User: One threonine, in a loop of my target, is modelled making hydrogen bonds to both helices of an 82-residue minibinder. The target is the peptidase A3A domain of the enzymatic polyprotein from Cestrum yellow leaf curling virus.

Target: NPNATFITVKINDVFINAYVDTGATICLADPKIKLKWVKMEKPIKISIADKSVQEIWHRAEMVEIWIRNYKFVAATVCQKSSGMDFVIGNNFLRLYQPFIQGLNYIKLRAPLDKDINQPSKMIYIPVTTPSKILQFAILEKLQDILFELHVQENSKTPLELKVSSTLEEVCDENPLDVKNTNTELVKIELINPEKEVNVPNNIP

Starting binder: LSEDEKFVIEFTQIDRRIRAIEAKYAQISMDANARKNAIFKIKSKKKRQREIRALKREVIQAIEDFLEELRIANKEKYAVLS

Folding the sequences together gives this model.
Amino acid sequence: NPNATFITVKINDVFINAYVDTGATICLADPKIKLKWVKMEKPIKISIADKSVQEIWHRAEMVEIWIRNYKFVAATVCQKSSGMDFVIGNNFLRLYQPFIQGLNYIKLRAPLDKDINQPSKMIYIPVTTPSKILQFAILEKLQDILFELHVQENSKTPLELKVSSTLEEVCDENPLDVKNTNTELVKIELINPEKEVNVPNNIP
Amino acid sequence: LSEDEKFVIEFTQIDRRIRAIEAKYAQISMDANARKNAIFKIKSKKKRQREIRALKREVIQAIEDFLEELRIANKEKYAVLS
């Protein structure tokens, strides 16, 4: 998609960049998102990007999706999506129509507090750019340069570099599980900063 | 300006800052790589090793600065969303 639309949502007090997908019949969530999953009597079959068919066996009803300070609610099914933790599907978009796409925002009709005595209103929701892949690529390149410098130094001592933060920590104050294939972090320790750096060639 | 419009503007400015951080450190990585390649061509071993150590320190600092700049920007981003 040339201009894939992502918005920031909060689910279970964790901020997640959600993909807005008018091609998805129902919202999808990565299994690492701890929802009240209930096994369905019959699976739902979906096509994924490689055109294979996957079966979805678990569904969560009434998932609370906070956007800004407004509570949206939609049924969600459990499906591991490559690179996407949460997908907003048409079941959501029809509930909160009209869906209006602007240049760097979307608009949805938000319920004010689910009280039928209060009118819903259109709210602006800013679009964001998912950053983790590019940010990890930049970090990986810098680390590759560091490793190459260490190898050319022909040092027999291990290369250790300790940074004060990890990319995972700085990208999300309330991170999801970081052990997926797309977001693995590397920690490097620097021992004895007053001397030439010694860093291991393998993980300590 | 409405509260919604102010919110979109504020969030967009933070998002642009994150894009600027990414662009800055992408350029730094390219410059460091070019400098590394030039250092590897230095014939004097003593001079080459000195330059390797200097660039190592700079790359370490660049990594730390990149992560710190992202931490600050993301903290601000999530504060706006709360």

How are variants judged?

Expert: Every structure and every effect on binding here comes from computation, not experiment. Each variant is built on the best design so far, the baseline, and ranked against it.

User: Binder Asp4 forms a salt bridge with target Arg68 and touches Tyr124. Binder Phe11 rests on target Pro126 and Thr128, and binder Tyr25 grazes target Ile138. Gain, loss or no change from D4W/F11L/Y25L?

Expert: A predicted loss, so the baseline stays. The tryptophan reaches target Thr8, Phe15 and Ile67 through Asn69, but forfeits the salt bridge. Binder Leu11 loses target Pro126, while binder Leu25 meets target Ile138, Leu139 and Leu142. The losses may outweigh the added packing, though no edit is isolated.

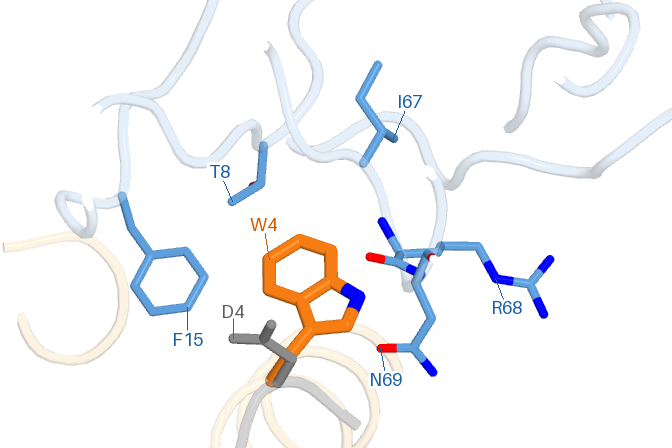
D4W near target Phe15, Arg68 and Asn69, with the old binder overlaid on the new pose, the old side chain gray, the new orange and target residues blue. Throughout, dashed lines are the polar contacts of just the one model drawn; a bond that most other predictions lack is treated as absent in the text.

User: Binder Lys56 lies against target Leu146 and Leu149 and pairs with Glu153. Say what K56I does to the interaction.

Expert: Nothing notable; the modelled interaction holds, and the baseline is unchanged. Isoleucine loses the salt bridge but still touches both leucines, suggesting that hydrophobic contact can suffice here.

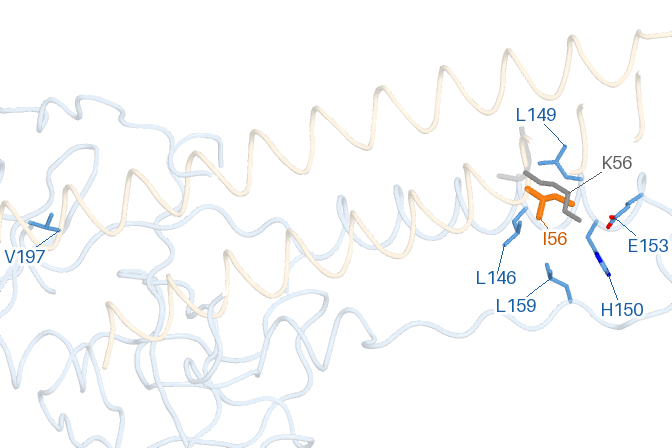
K56I beside target Leu146, Leu149 and Glu153.

User: Binder Glu22 hydrogen-bonds to target Ser131 and Gln135. Binder Asn33 touches target Lys141 and Ile145, and binder Tyr78 meets target Phe15 and Asp172. Does E22K/N33L/Y78M improve binding?

Expert: Yes, slightly, in the prediction, and it becomes the baseline. The lysine keeps those hydrogen bonds and adds a salt bridge to target Asp172. The leucine retains target Ile145, and the methionine target Phe15. The new charge pair plausibly helps, but the edits share the credit.

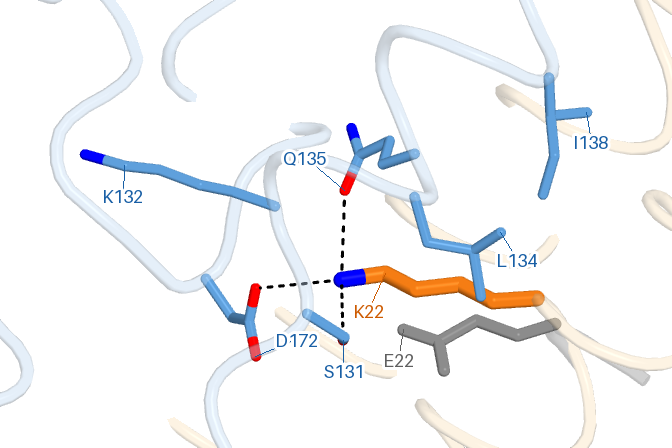
E22K among target Ser131, Gln135 and Asp172.

User: Binder Met30 only brushes target Lys141, binder Lys45 has no lasting contact, and binder Met78 touches target Phe15. Is M30D/K45E/M78Y predicted to bind more strongly?

Expert: Yes, it is predicted to bind slightly more strongly, and all three edits carry forward. The aspartate forms a salt bridge with target Lys141, and the glutamate hydrogen-bonds to target Asn154. The restored tyrosine adds contact with target Asp172 and a hydrogen bond to the Cys171 backbone. Any of these polar matches could contribute.

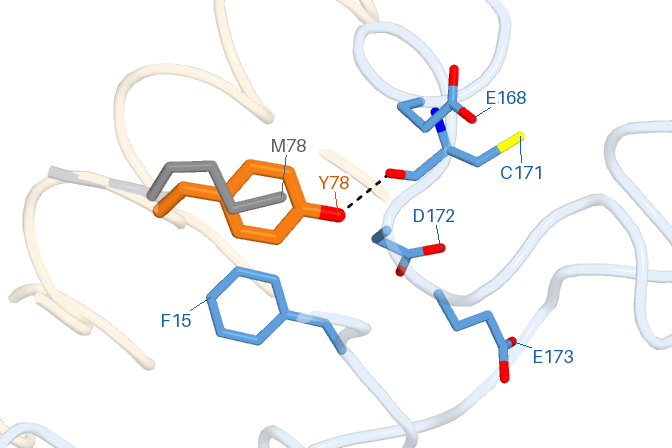
M78Y beside target Phe15, Cys171 and Asp172.

User: Binder Val8 sits against target Tyr105 and Tyr124. Binder Asp15 hydrogen-bonds to target Thr128 and the Thr129 backbone, and binder Ser29 touches target Lys141 and Leu142. If V8L/D15E/S29A were made, would it lose grip?

Expert: Yes, its grip is expected to loosen, so it is set aside. The leucine trades target Tyr124 for Pro126, the glutamate loses the backbone bond, and the alanine keeps serine's neighbors. The longer side chains may fit poorly along this strand and loop.

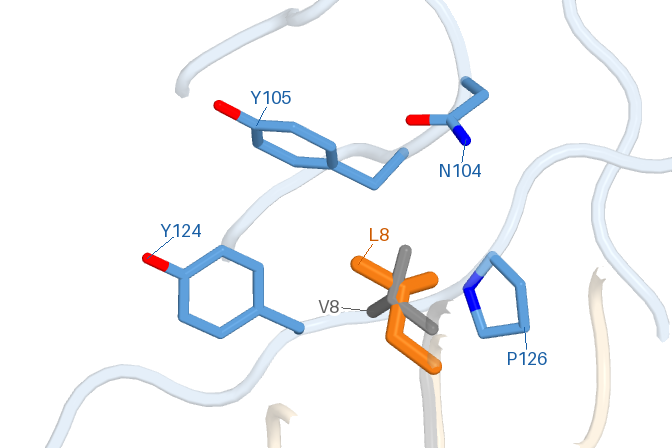
V8L among target Tyr105, Tyr124 and Pro126.

User: Binder Gln49 hydrogen-bonds to the target backbone at Gln152 and Asn154, as binder Asn74 does at target Glu169 through Cys171. Binder Tyr78 contacts target Phe15, Cys171 and Asp172. Does Q49Y/N74K/Y78E leave binding intact?

Expert: Yes, predicted binding is essentially untouched, and the baseline stays. The new tyrosine hardly reaches the target, and the glutamate keeps only target Phe15. The lysine lies along target Glu169 through Cys171 and still makes backbone bonds, perhaps offsetting those losses.

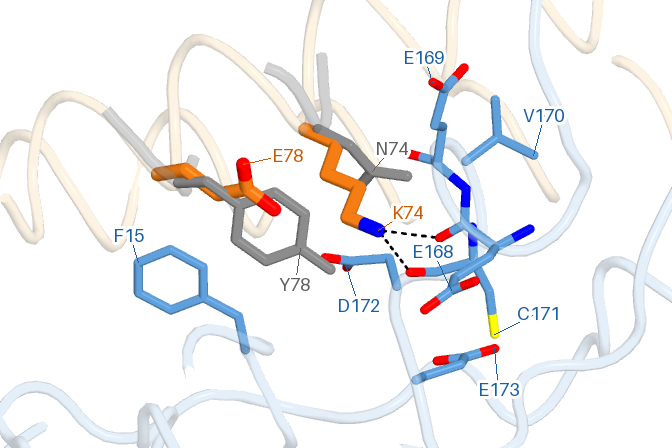
N74K/Y78E near target Phe15, Glu169 and Cys171.

User: Binder Ala26 touches target Ile138, binder Ile63 meets target Leu142 and Leu161, and binder Leu67 meets target Val163 and Val170. Gain, loss or no change from A26V/I63V/L67M?

Expert: A slight computed loss, so none is kept. Both valines retain the old partners, while the methionine exchanges target Val163 for Leu139 and Leu190. These contacts offer no clear explanation.

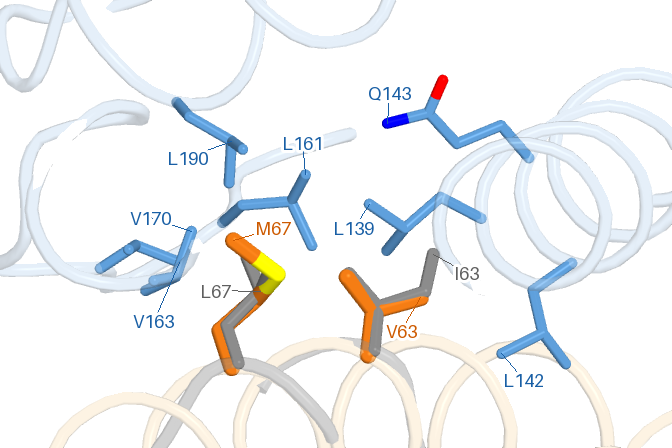
I63V/L67M among target Leu139, Leu142, Leu161 and Val170.

User: Binder Arg71 leans on target Glu169. Say what R71F does to the interaction.

Expert: It slightly loosens the modelled interaction, so arginine stays. The ring contacts target Ser165 and Val170 instead, and binder Lys22 loses its salt bridge. A positive side chain may suit this acidic stretch better.

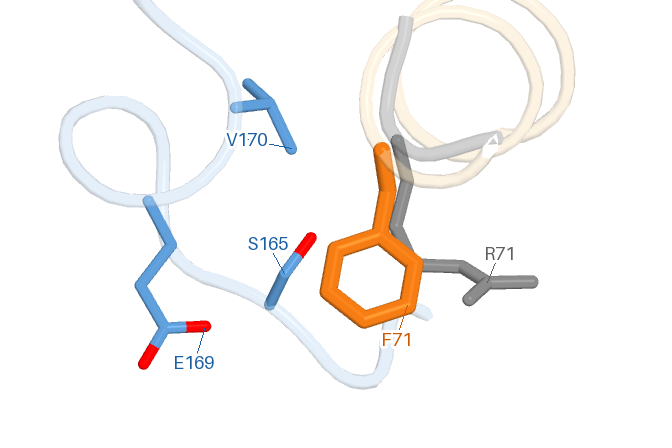
R71F beside target Ser165, Glu169 and Val170.

User: Binder Lys22 bonds to target Ser131, Gln135 and Asp172. Binder Ser29 touches target Lys141 and Leu142, and binder Ile63 touches target Leu142 and Leu161. Does K22L/S29Y/I63F improve binding?

Expert: No, it probably makes predicted binding worse, and the baseline stands. The leucine touches target Leu134, Gln135 and Ile138 without polar bonds. The tyrosine reaches target Ile145 and the phenylalanine target Leu139, Val163 and Leu167, but both leave Leu142. Binder Asp30 also loses its salt bridge, so extra bulk may be a poor trade for charge pairing.

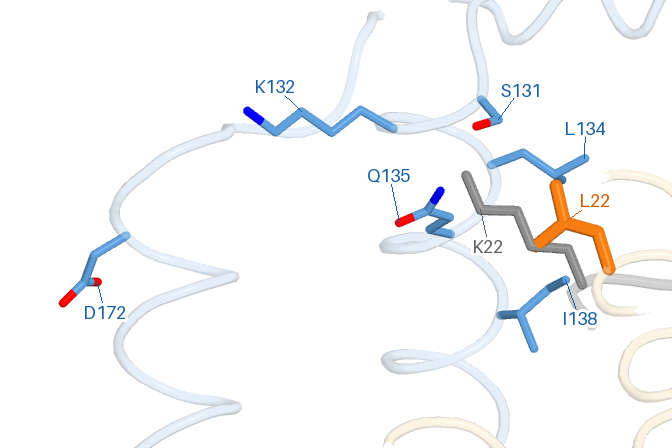
K22L among target Leu134, Gln135, Ile138 and Asp172.

User: Binder Tyr78 rests against target Phe15 and Asp172 and bonds to the Cys171 backbone. Is Y78E alone predicted to bind more strongly?

Expert: No, it is predicted to bind more weakly, so tyrosine stays. Glutamate still touches target Phe15, but loses the backbone bond and brings negative charge near target Asp172. Repulsion is a likely cost, which the lysine in Q49Y/N74K/Y78E may have softened.

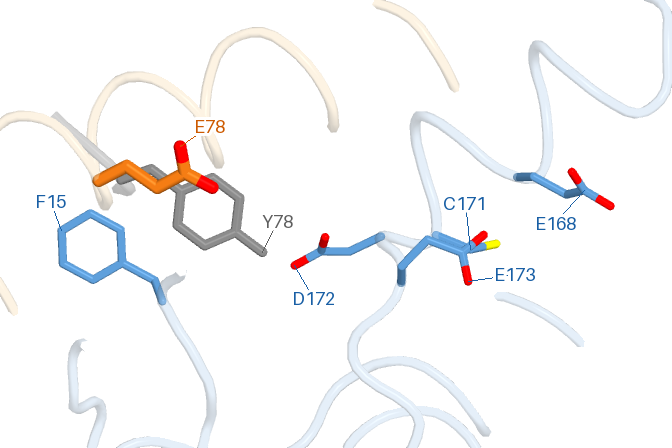
Y78E beside target Phe15, Cys171 and Asp172.

User: Binder Ser29 contacts target Lys141 and Leu142, while binder Phe40 and Ile52 both meet target Leu149 and Gln152. If S29Q/F40Y/I52Y were made, would it lose grip?

Expert: No, its computed grip stays about the same, and the baseline is retained. Binder Gln29 and Tyr52 keep those partners, but binder Tyr40 makes no stable contact. The contacts do not explain why that costs so little.

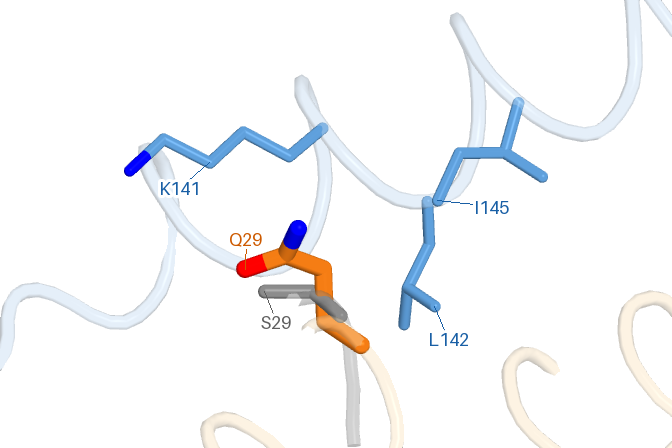
S29Q near target Lys141, Leu142 and Ile145.

User: Binder Val8 meets target Tyr105 and Tyr124, binder Ser29 meets target Lys141 and Leu142, and binder Phe40 covers target Glu148, Leu149 and Gln152. Does V8L/S29L/F40L leave binding intact?

Expert: No, it impairs predicted binding and is dropped. Binder Leu8 again loses target Tyr124, binder Leu29 keeps serine's partners, and binder Leu40 reaches only target Gln152. Both variants containing V8L rank lower, hinting that valine fits better, though that edit never appears alone.

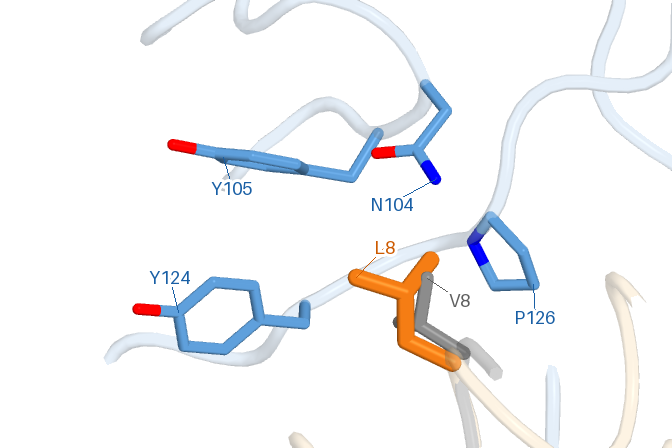
V8L near target Asn104, Tyr105, Tyr124 and Pro126.

User: Binder Phe11 spans target Pro126 and Thr128. Binder Lys56 now touches target Leu149 and bonds to His150, Glu153 and Thr157, while binder Ile63 meets target Leu142 and Leu161. Gain, loss or no change from F11L/K56S/I63V?

Expert: A large predicted loss, leaving the baseline in place. The leucine loses target Thr128, the serine only skims target Leu146 and Leu149, and the valine trades target Leu161 for Val163. Binder Asp15 also loses its hydrogen bonds. Shrinking three side chains probably weakens several patches together, and serine lacks the hydrophobic bulk that K56I preserves.

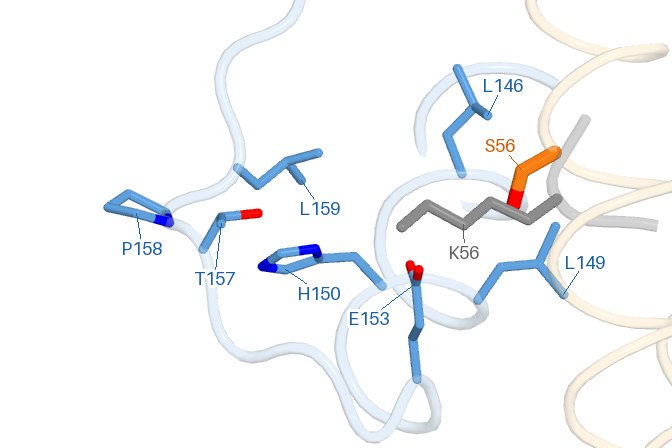
K56S beside target Leu149, His150, Glu153 and Thr157.

User: Binder Phe7 lies against target Arg68 and Pro126. Say what F7M does to the interaction.

Expert: It tightens the predicted interaction and becomes the baseline. Methionine keeps both partners and adds target Tyr124, whose backbone now hydrogen-bonds to binder Asp4. A flexible chain may let the helix settle against this strand better than a rigid ring does.

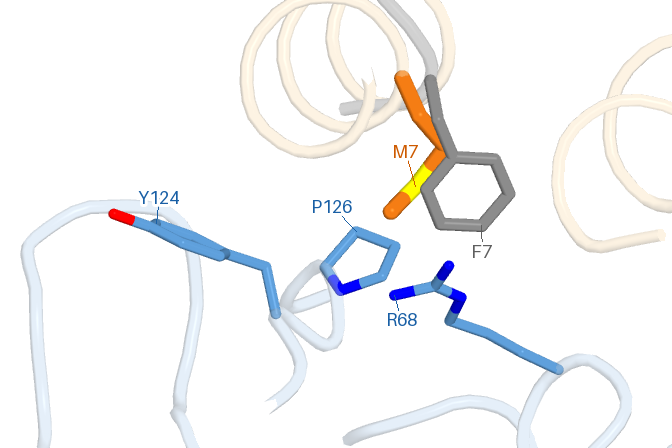
F7M among target Arg68, Tyr124 and Pro126.

User: Which design ranks best overall?

Expert: The one carrying F7M/E22K/M30D/N33L/K45E. It ranks far above the start, with a confidently predicted interface.

Final binder: LSEDEKMVIEFTQIDRRIRAIKAKYAQISDDALARKNAIFKIKSEKKRQREIRALKREVIQAIEDFLEELRIANKEKYAVLS

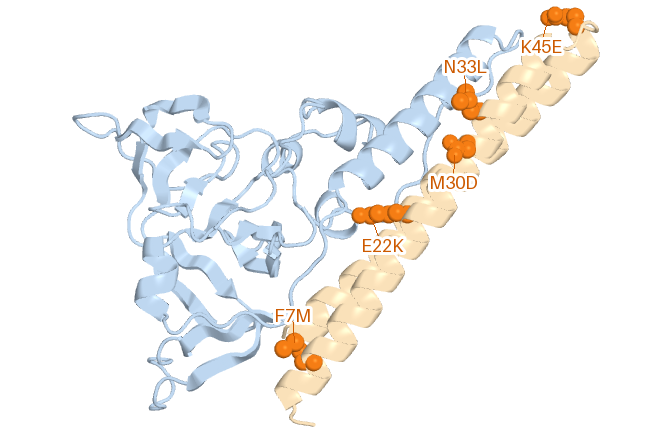
The final complex, with the target pale blue, the binder pale orange and side chains that differ from the start as orange spheres.

User: What does this target want from a binder?

Expert: The predictions favor a close fit along target Tyr124 through Thr129. The clearest evidence supports flexible Met7 on the binder; combined edits also suggest keeping its Asp4, Val8, Phe11 and Asp15.

Along the target helix from Ile138 to Leu149, the best model places hydrophobic binder residues, including Leu33, Ile52, Val59, Ile63 and Phe66. Binder position 56 appears to accept lysine or isoleucine.

Around that core, the predictions favor complementary polar groups: binder Lys22 with target Asp172, binder Asp30 with target Lys141, and binder Glu45 with target Asn154, though none is assessed alone. Binder Arg71 and Tyr78 appear to suit the acidic stretch from target Glu169 to Asp172.

They disfavor an uncompensated negative charge at binder position 78, phenylalanine at 71, and shrinking 11, 56 and 63 together. Extra hydrophobic contact does not reliably improve predicted binding, especially when it costs a salt bridge.